The starting design is a 125-residue nanobody modelled against a bacterial dihydrofolate reductase.

Target sequence: MAICMIAAVGKNLELGKGNDLIWHFKDDMAFFKETTMGSSVIMGRKTFESLPKALPRRKNIVITTRKDYEAEGATVVNSIENALKEVDSDNAFIIGGGDIYKQFLPMADKLYLTEIEADCDDAQVFFPAFNKDEYDKELLASYYDKGVHFSHICYTKNNN

Starting nanobody: EVQLVESGGGVVQPGRSLRLSCAASGFTLSNDFSHWVRQAPGKGLEWIGNIAPNGRKAYNPSLKSLVTISRDDSTNTLYLQMNSLRAEDTAIYYCAREENNIGNDLDDDFDFDSWGKGTLVTVSS

The two are predicted to dock like this:
Amino acid sequence: MAICMIAAVGKNLELGKGNDLIWHFKDDMAFFKETTMGSSVIMGRKTFESLPKALPRRKNIVITTRKDYEAEGATVVNSIENALKEVDSDNAFIIGGGDIYKQFLPMADKLYLTEIEADCDDAQVFFPAFNKDEYDKELLASYYDKGVHFSHICYTKNNN
Amino acid sequence: EVQLVESGGGVVQPGRSLRLSCAASGFTLSNDFSHWVRQAPGKGLEWIGNIAPNGRKAYNPSLKSLVTISRDDSTNTLYLQMNSLRAEDTAIYYCAREENNIGNDLDDDFDFDSWGKGTLVTVSS
Repeated sequence: MAICMIAAVGKNLELGKGNDLIWHFKDDMAFFKETTMGSSVIMGRKTFESLPKALPRRKNIVITTRKDYEAEGATVVNSIENALKEVDSDNAFIIGGGDIYKQFLPMADKLYLTEIEADCDDAQVFFPAFNKDEYDKELLASYYDKGVHFSHICYTKNNN
Repeated sequence: EVQLVESGGGVVQPGRSLRLSCAASGFTLSNDFSHWVRQAPGKGLEWIGNIAPNGRKAYNPSLKSLVTISRDDSTNTLYLQMNSLRAEDTAIYYCAREENNIGNDLDDDFDFDSWGKGTLVTVSS
């Protein structure tokens, strides 16, 4: 089982903030869907509740310590360890939010980052800093859309 | 200044319905997660449900058939509709604000950013 993280980030690793941060690119939405389809996806409660519904054709795993929580279309667990026990695919995709990314980063085998060449001055949530020397970098694709450059990059943990 | 003010509590007979209101000021309800929580006498806090910024709702499974949460964005007001009230529904009812900050996805222990003072509902014959 490989642990993969997938996120869209700005120049300073900005993940965004609520309704005020909108990096909506058609090619990024397609990339997310294609990359995660058929795999288990792991997320926190607020990330799940921000979706219109559970992601179709992916096993949705939601981490929360809230005792009386039920998530339609998802498996609810109370720890990272229990989340990993629920994975039913060769790859597990961590899809957010910030605390979840931070917790999984030390064990991640791959980081699928959409690197957006834009800033967000009022961002409140950031992808955890990581040492790029610990990874082999592969550029998957580059785009220009709505006046912004962005790239799909895969960082694979090296064994060195 | 962020404020949440609950109203609509009082004494109600079993089997009746009651709608609680939570007037919000100092922030826009639709930008954050809004929660209803209650505390019965001598008991801990019980989460009733929430409404997300996009309008998606979630409920405590044990209360789901008895309650409805709604939000009126034009008046910045949160509502809790309660039906078929029972004596065990006697409690102080609070509304609470949870910031729309996906960095805090693991914070589920009633550590909400703002709380109202509560409104007492007494279900009594």

Residues are numbered sequentially along each chain, not by an antibody scheme. The binder's long CDR3 loop lies across the target's Gly44–Thr47 and Gly97–Ile100 segments, making several backbone hydrogen bonds, while binder Glu98 forms salt bridges with target Arg45 and Lys46. CDR2 meets the target from Phe48 to Lys53, and the framework rests against target Arg66, Asp68 and Glu70. All structures and outcomes here are computed predictions, untested by experiment.

## Candidate 1: N101Y

Would N101Y improve on the starting design? No, it is a predicted setback. Binder Asn101, in CDR3, only grazes target Lys46 and Val125, yet with tyrosine there the nanobody cannot be placed reliably. The ring may need more room than this site offers. The starting design remains the running best.

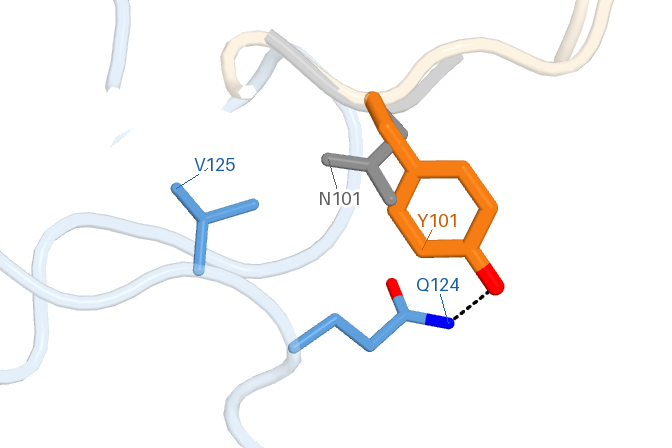
N101Y near target Gln124 and Val125, with the old side chain gray, the new one orange and target residues blue. Throughout, dashed lines are the polar contacts of just the one model drawn; the description keeps to bonds found in a majority of the models.

## Candidate 2: N104R, L106E, D108Y

Would N104R, L106E and D108Y together disrupt binding? Yes, predicted binding is badly disrupted. In CDR3, Asn104 and Asp108 hardly reach the target, whereas Leu106 nestles against target Ile63, Asp99 and Ile100. The candidate has no dependable pose. A glutamate facing greasy side chains and another acid is a plausible cause, but the swaps cannot be judged separately.

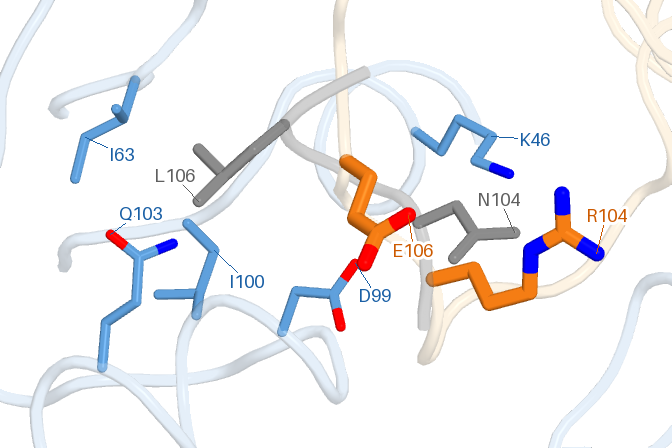
L106E and N104R with target Lys46, Ile63, Asp99, Ile100 and Gln103.

## Candidate 3: N100G, D107E, D109E

Would you keep or drop a candidate with N100G, D107E and D109E? Keep it; predicted binding improves, and it becomes the running best.

Binder Asp109 had no lasting contact, but the longer Glu109 lies against target Arg66 and hydrogen-bonds to the backbone of Lys67, a basic stretch that should suit an acid. Binder position 107 goes from brushing target Arg45 to bonding with Thr65 through its own backbone. Binder Gly100, like the asparagine before it, skims target Gly18 and Asn19. Elsewhere, binder Pro53 gains contact with target Asn19, and binder Asp105 loses its bond to the target's Thr47 backbone. This comparison cannot credit any one swap.

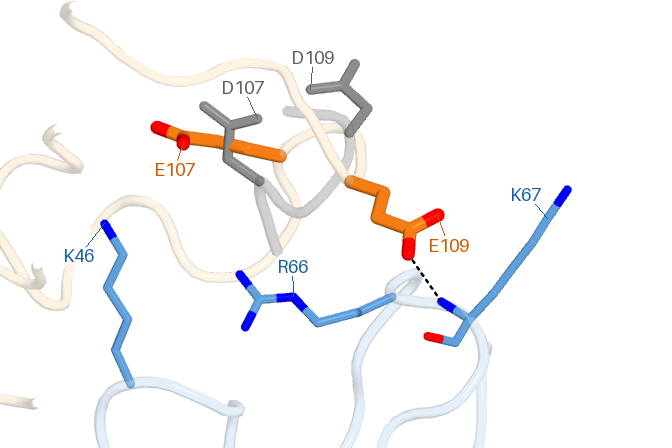
D107E and D109E with target Lys46, Arg66 and Lys67.

## Candidate 4: P53L

Would adding P53L improve the running best? No, the model predicts a step back. Pro53, in CDR2, rests on target Asn19, and with leucine the binding arrangement becomes uncertain. Proline restricts the backbone, so it may hold a turn that the larger, more flexible leucine cannot.

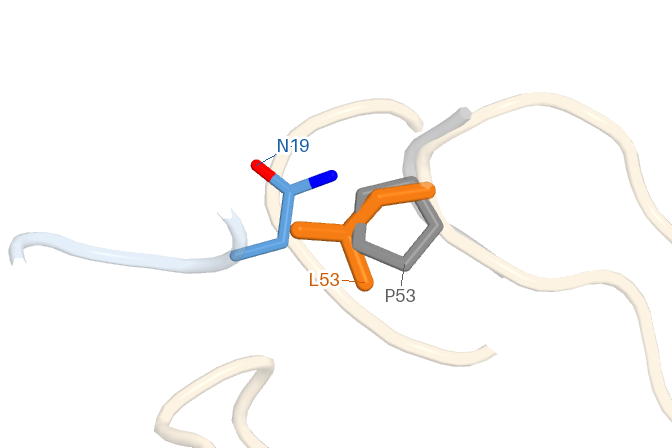
P53L beside target Asn19.

## Candidate 5: D113P

Would D113P disrupt binding? No, it enhances predicted binding and joins the running best. Neither residue at this CDR3 position keeps contact with the target. New packing appears elsewhere: binder Pro61 on target Asp68, binder Asn101 on target Val125, and binder Ile102 on target Gly97. Proline may act indirectly, steadying the base of the loop.

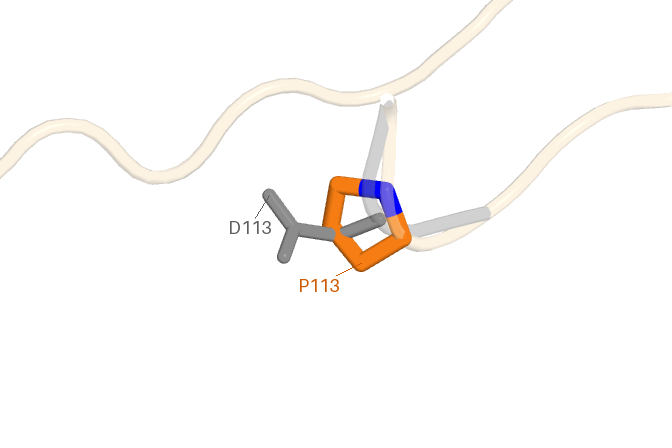
D113P, with no target residue close enough to be drawn.

## Candidate 6: E109D

Is E109D a swap to keep or to drop? Drop it; predicted binding suffers. Returning to aspartate loses the contacts with target Arg66 and Lys67, and binder Asp105 now sits close to the like-charged target Asp99. The swap preserves charge but shortens the side chain by one carbon, which suggests that reach matters here.

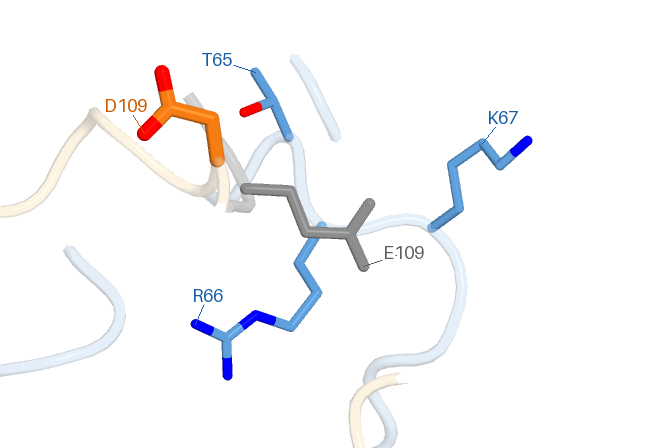
E109D with target Thr65, Arg66 and Lys67.

## Candidate 7: N31S, N50W, L106Y

Would trading the running best for the N31S, N50W and L106Y candidate help? No, the predicted setback is large. Binder Asn31 is only at the fringe of target Asn19, but binder Asn50 hydrogen-bonds to target Glu49, and binder Leu106 sits against target Asp99, Ile100 and Gln103. No trustworthy complex emerges after the swaps. Either new ring could crowd the interface, though neither is tested alone.

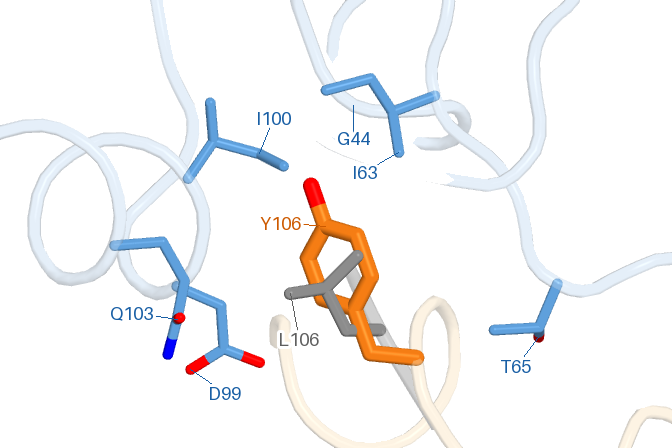
L106Y, laid onto the earlier design's pose, with target Ile63, Asp99, Ile100 and Gln103.

## Candidate 8: E109K

Would E109K disrupt binding? Yes, binding is expected to weaken. Lysine keeps neither of glutamate's contacts with target Arg66 and Lys67. Backbone hydrogen bonds from binder Asp105 to target Asp99 and from binder Glu107 to target Thr65 also disappear. Lysine has the length, but its positive charge is probably unwelcome beside these basic residues.

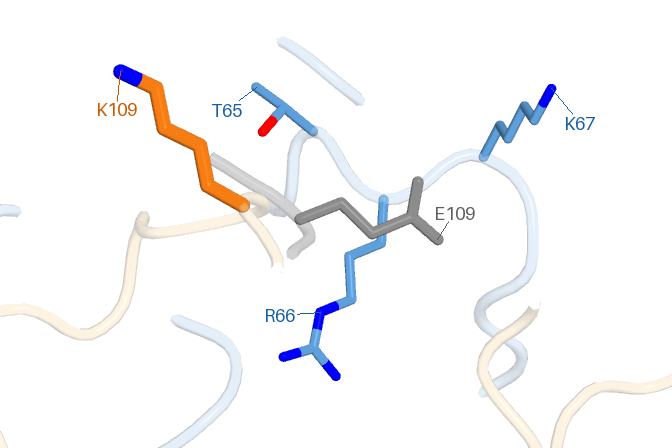
E109K with target Thr65, Arg66 and Lys67.

## Candidate 9: N50G

Would you keep N50G or drop it? Drop it; predicted binding suffers greatly. Glycine has no side chain to replace the hydrogen bond from binder Asn50 to target Glu49, and the nanobody's placement becomes doubtful. Both the missing bond and a looser backbone at the start of CDR2 could contribute.

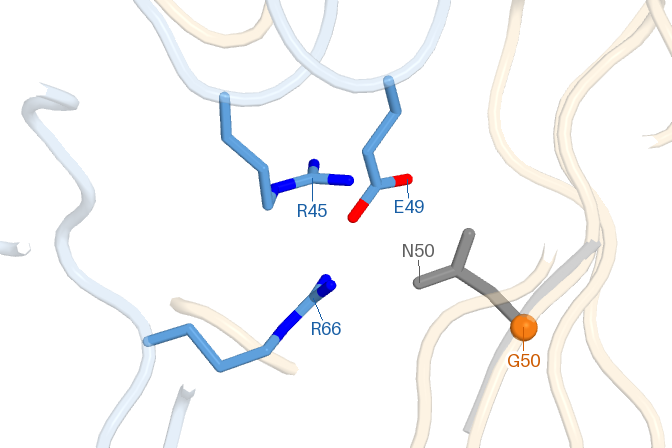
N50G, laid onto the earlier design's pose, with target Arg45, Glu49 and Arg66.

## Candidate 10: H35Q, G100Q, I102T

Would H35Q, G100Q and I102T improve our hit? No, they bring a major predicted setback.

Each new residue adds a contact. Binder positions 35 and 100 were marginal, but Gln35 now hydrogen-bonds to target Arg66, and Gln100 presses on target Gly18. Binder Thr102 keeps isoleucine's contacts and adds a bond to the target's Gly98 backbone. However, binder Pro53 leaves target Asn19, and binder Gly103 and Asp105 lose their bonds to the backbone of target Asp99 and Gly97, respectively. These losses may outweigh the gains, though which swap causes them is unknown.

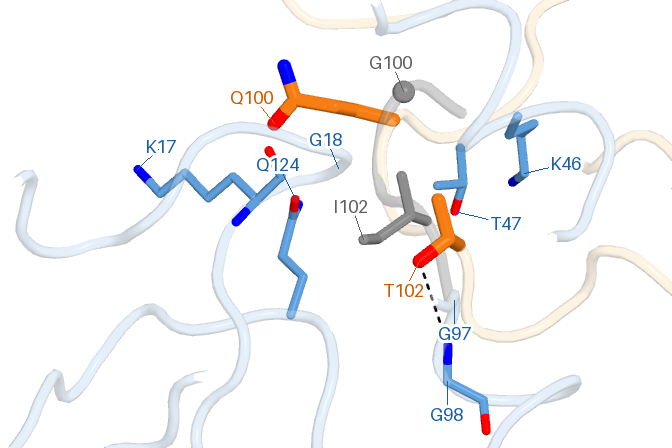
I102T and G100Q with target Gly18, Lys46, Gly97 and Gly98.

## Candidate 11: G103H

Would G103H disrupt binding? Yes, severely, according to the prediction. Histidine keeps glycine's backbone bond to target Asp99, touches target Leu15, Gly97, Gly98 and Val125, and hydrogen-bonds to the Gly98 backbone. But binder Asn101 loses target Val125, and binder Ile102 loses both its packing on target Gly97 and its backbone bond to Gly98. Making room for a side chain seems to dislodge the neighbouring residues.

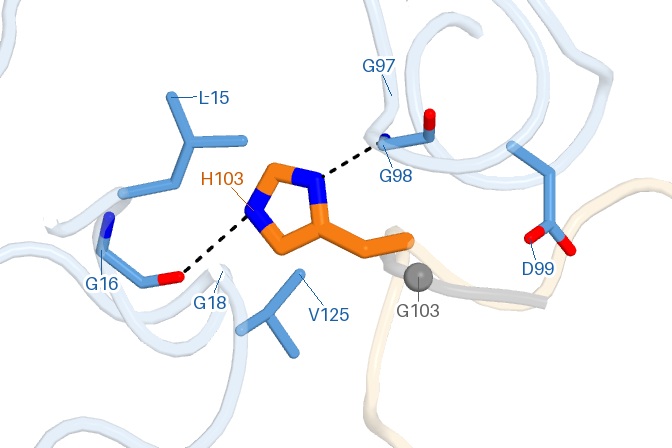
G103H among target Leu15, Gly97, Gly98, Asp99 and Val125.

## Candidate 12: G103Y

Should G103Y be kept or dropped? Drop it; modelled binding falls sharply. Binder Gly103 pairs backbone to backbone with target Asp99, whereas the tyrosine candidate finds no convincing fit. Together with the histidine result, this suggests that the loop runs too close to the target to carry a ring here.

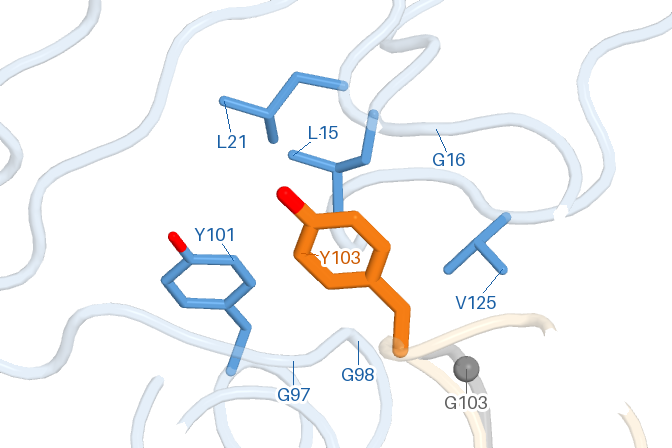
G103Y among target Leu15, Leu21, Gly97, Gly98 and Tyr101.

## Candidate 13: R56N

Would moving to the R56N candidate be an improvement? No, it is a computed setback. Arg56, in CDR2, hydrogen-bonds to the backbone of target Phe48 and Leu51 and lies along Phe48, Glu49 and Lys53. Asparagine still bonds to the target backbone, at Glu49 and Leu51, but the packing is gone. Arginine's long side chain probably matters as well as its polar tip.

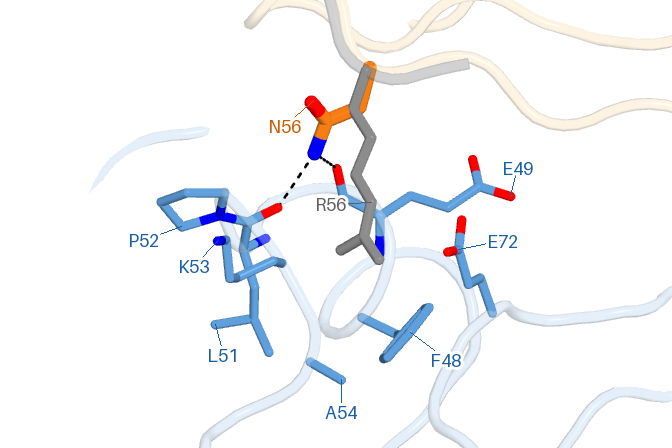
R56N with target Phe48, Glu49, Leu51 and Lys53.

## Candidate 14: N101F, L106I, D108T

Would N101F, L106I and D108T disrupt binding? Yes, the predicted loss is large. In the running best, Asn101 contacts target Gly18 and Val125 and bonds through its backbone to Lys46. Binder Leu106 covers target Asp99, Ile100 and Gln103, while binder Asp108 scarcely meets target Thr65. The new pose is too uncertain to explain the loss. A ring at binder position 101 recalls N101Y, but the other swaps may share the blame.

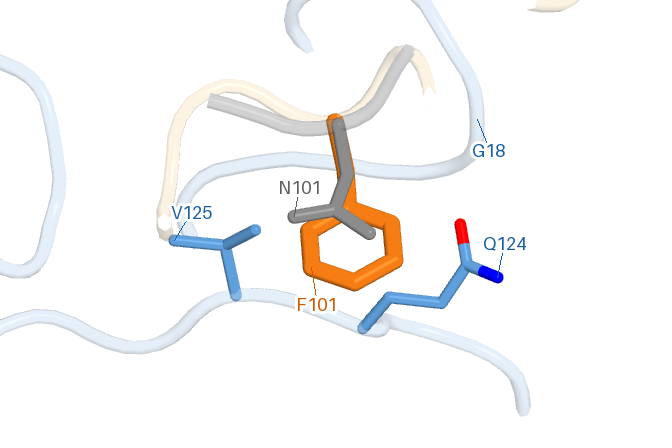
N101F near target Gly18, Gln124 and Val125.

## Candidate 15: I102L

Would you keep I102L or drop it? Keep it; predicted binding improves greatly, making this the running best. Leucine retains the contact with target Lys46 and the backbone bond to Gly98, while leaning on target Thr47 in place of Gly97. Binder Gly100 also gains a backbone hydrogen bond to target Asn19. Leucine is the same size as isoleucine but branches farther from the backbone, which may let the loop settle more snugly.

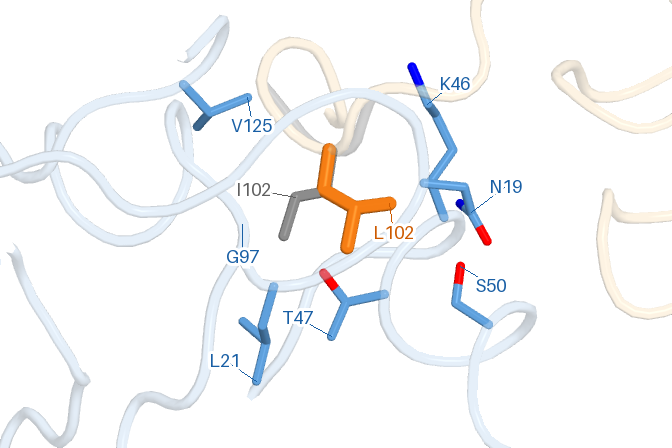
I102L with target Asn19, Lys46, Thr47 and Gly97.

## Candidate 16: E98Q, L102Y, N104H

Would E98Q, L102Y and N104H improve the running best? No, a steep decline is predicted, and the model cannot settle on a complex. Glutamine removes the charge behind binder Glu98's salt bridge to target Arg45. Tyrosine adds bulk where binder Leu102 fits against target Lys46 and Thr47. Either could hurt, and N104H cannot be cleared, although binder Asn104 makes only glancing contact.

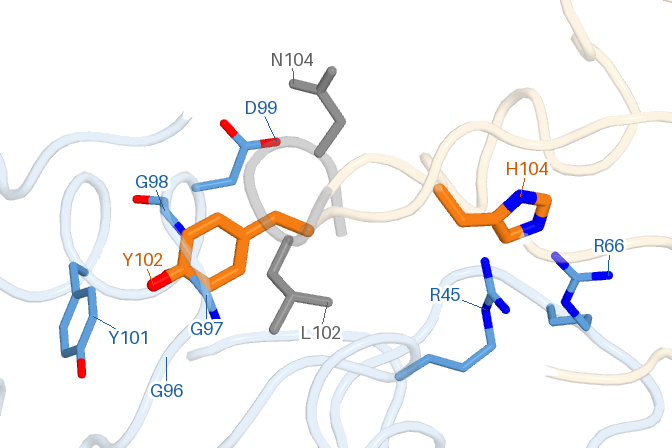
L102Y and N104H, laid onto the earlier design's pose, with target Arg45, Gly97, Gly98 and Asp99.

## What this target wants from a binder

The best design overall is candidate 15, which carries N100G, I102L, D107E, D109E and D113P. It is predicted to bind far better than the start, and its interface is modelled with confidence.

Final nanobody: EVQLVESGGGVVQPGRSLRLSCAASGFTLSNDFSHWVRQAPGKGLEWIGNIAPNGRKAYNPSLKSLVTISRDDSTNTLYLQMNSLRAEDTAIYYCAREEGNLGNDLEDEFDFPSWGKGTLVTVSS

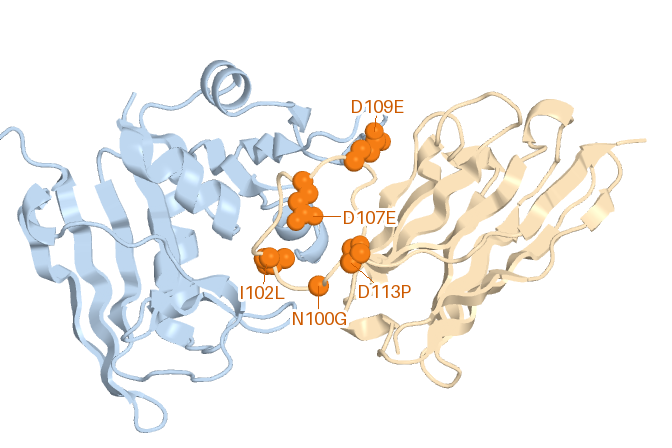
The final complex, with the target pale blue, the binder pale orange and the side chains that differ from the start as orange spheres.

The predictions favor a CDR3 that lies close enough to pair its backbone with target Gly98 and Asp99, with leucine at binder position 102 and glycine at 103. Around them, binder Asp105 bonds to target Lys46, Thr47 and Gly97, binder Leu106 offers a nonpolar surface to target Ile100, and binder Glu98 pairs with target Arg45, though none of these three was changed alone. At binder position 109, beside target Arg66, glutamate appears to supply both the reach and the charge. Proline at binder position 113 seems to help from outside the interface.

In CDR2, the predictions favor Asn50 as a hydrogen-bond partner for target Glu49, Pro53 against target Asn19, and the long Arg56 along target Phe48 to Lys53.

They disfavor bulky rings at binder positions 101 and 103, a shorter acid or a positive charge at 109, and trimmed side chains at 50 and 56. They also warn against adding contacts at the expense of CDR3's existing hydrogen bonds to the target backbone.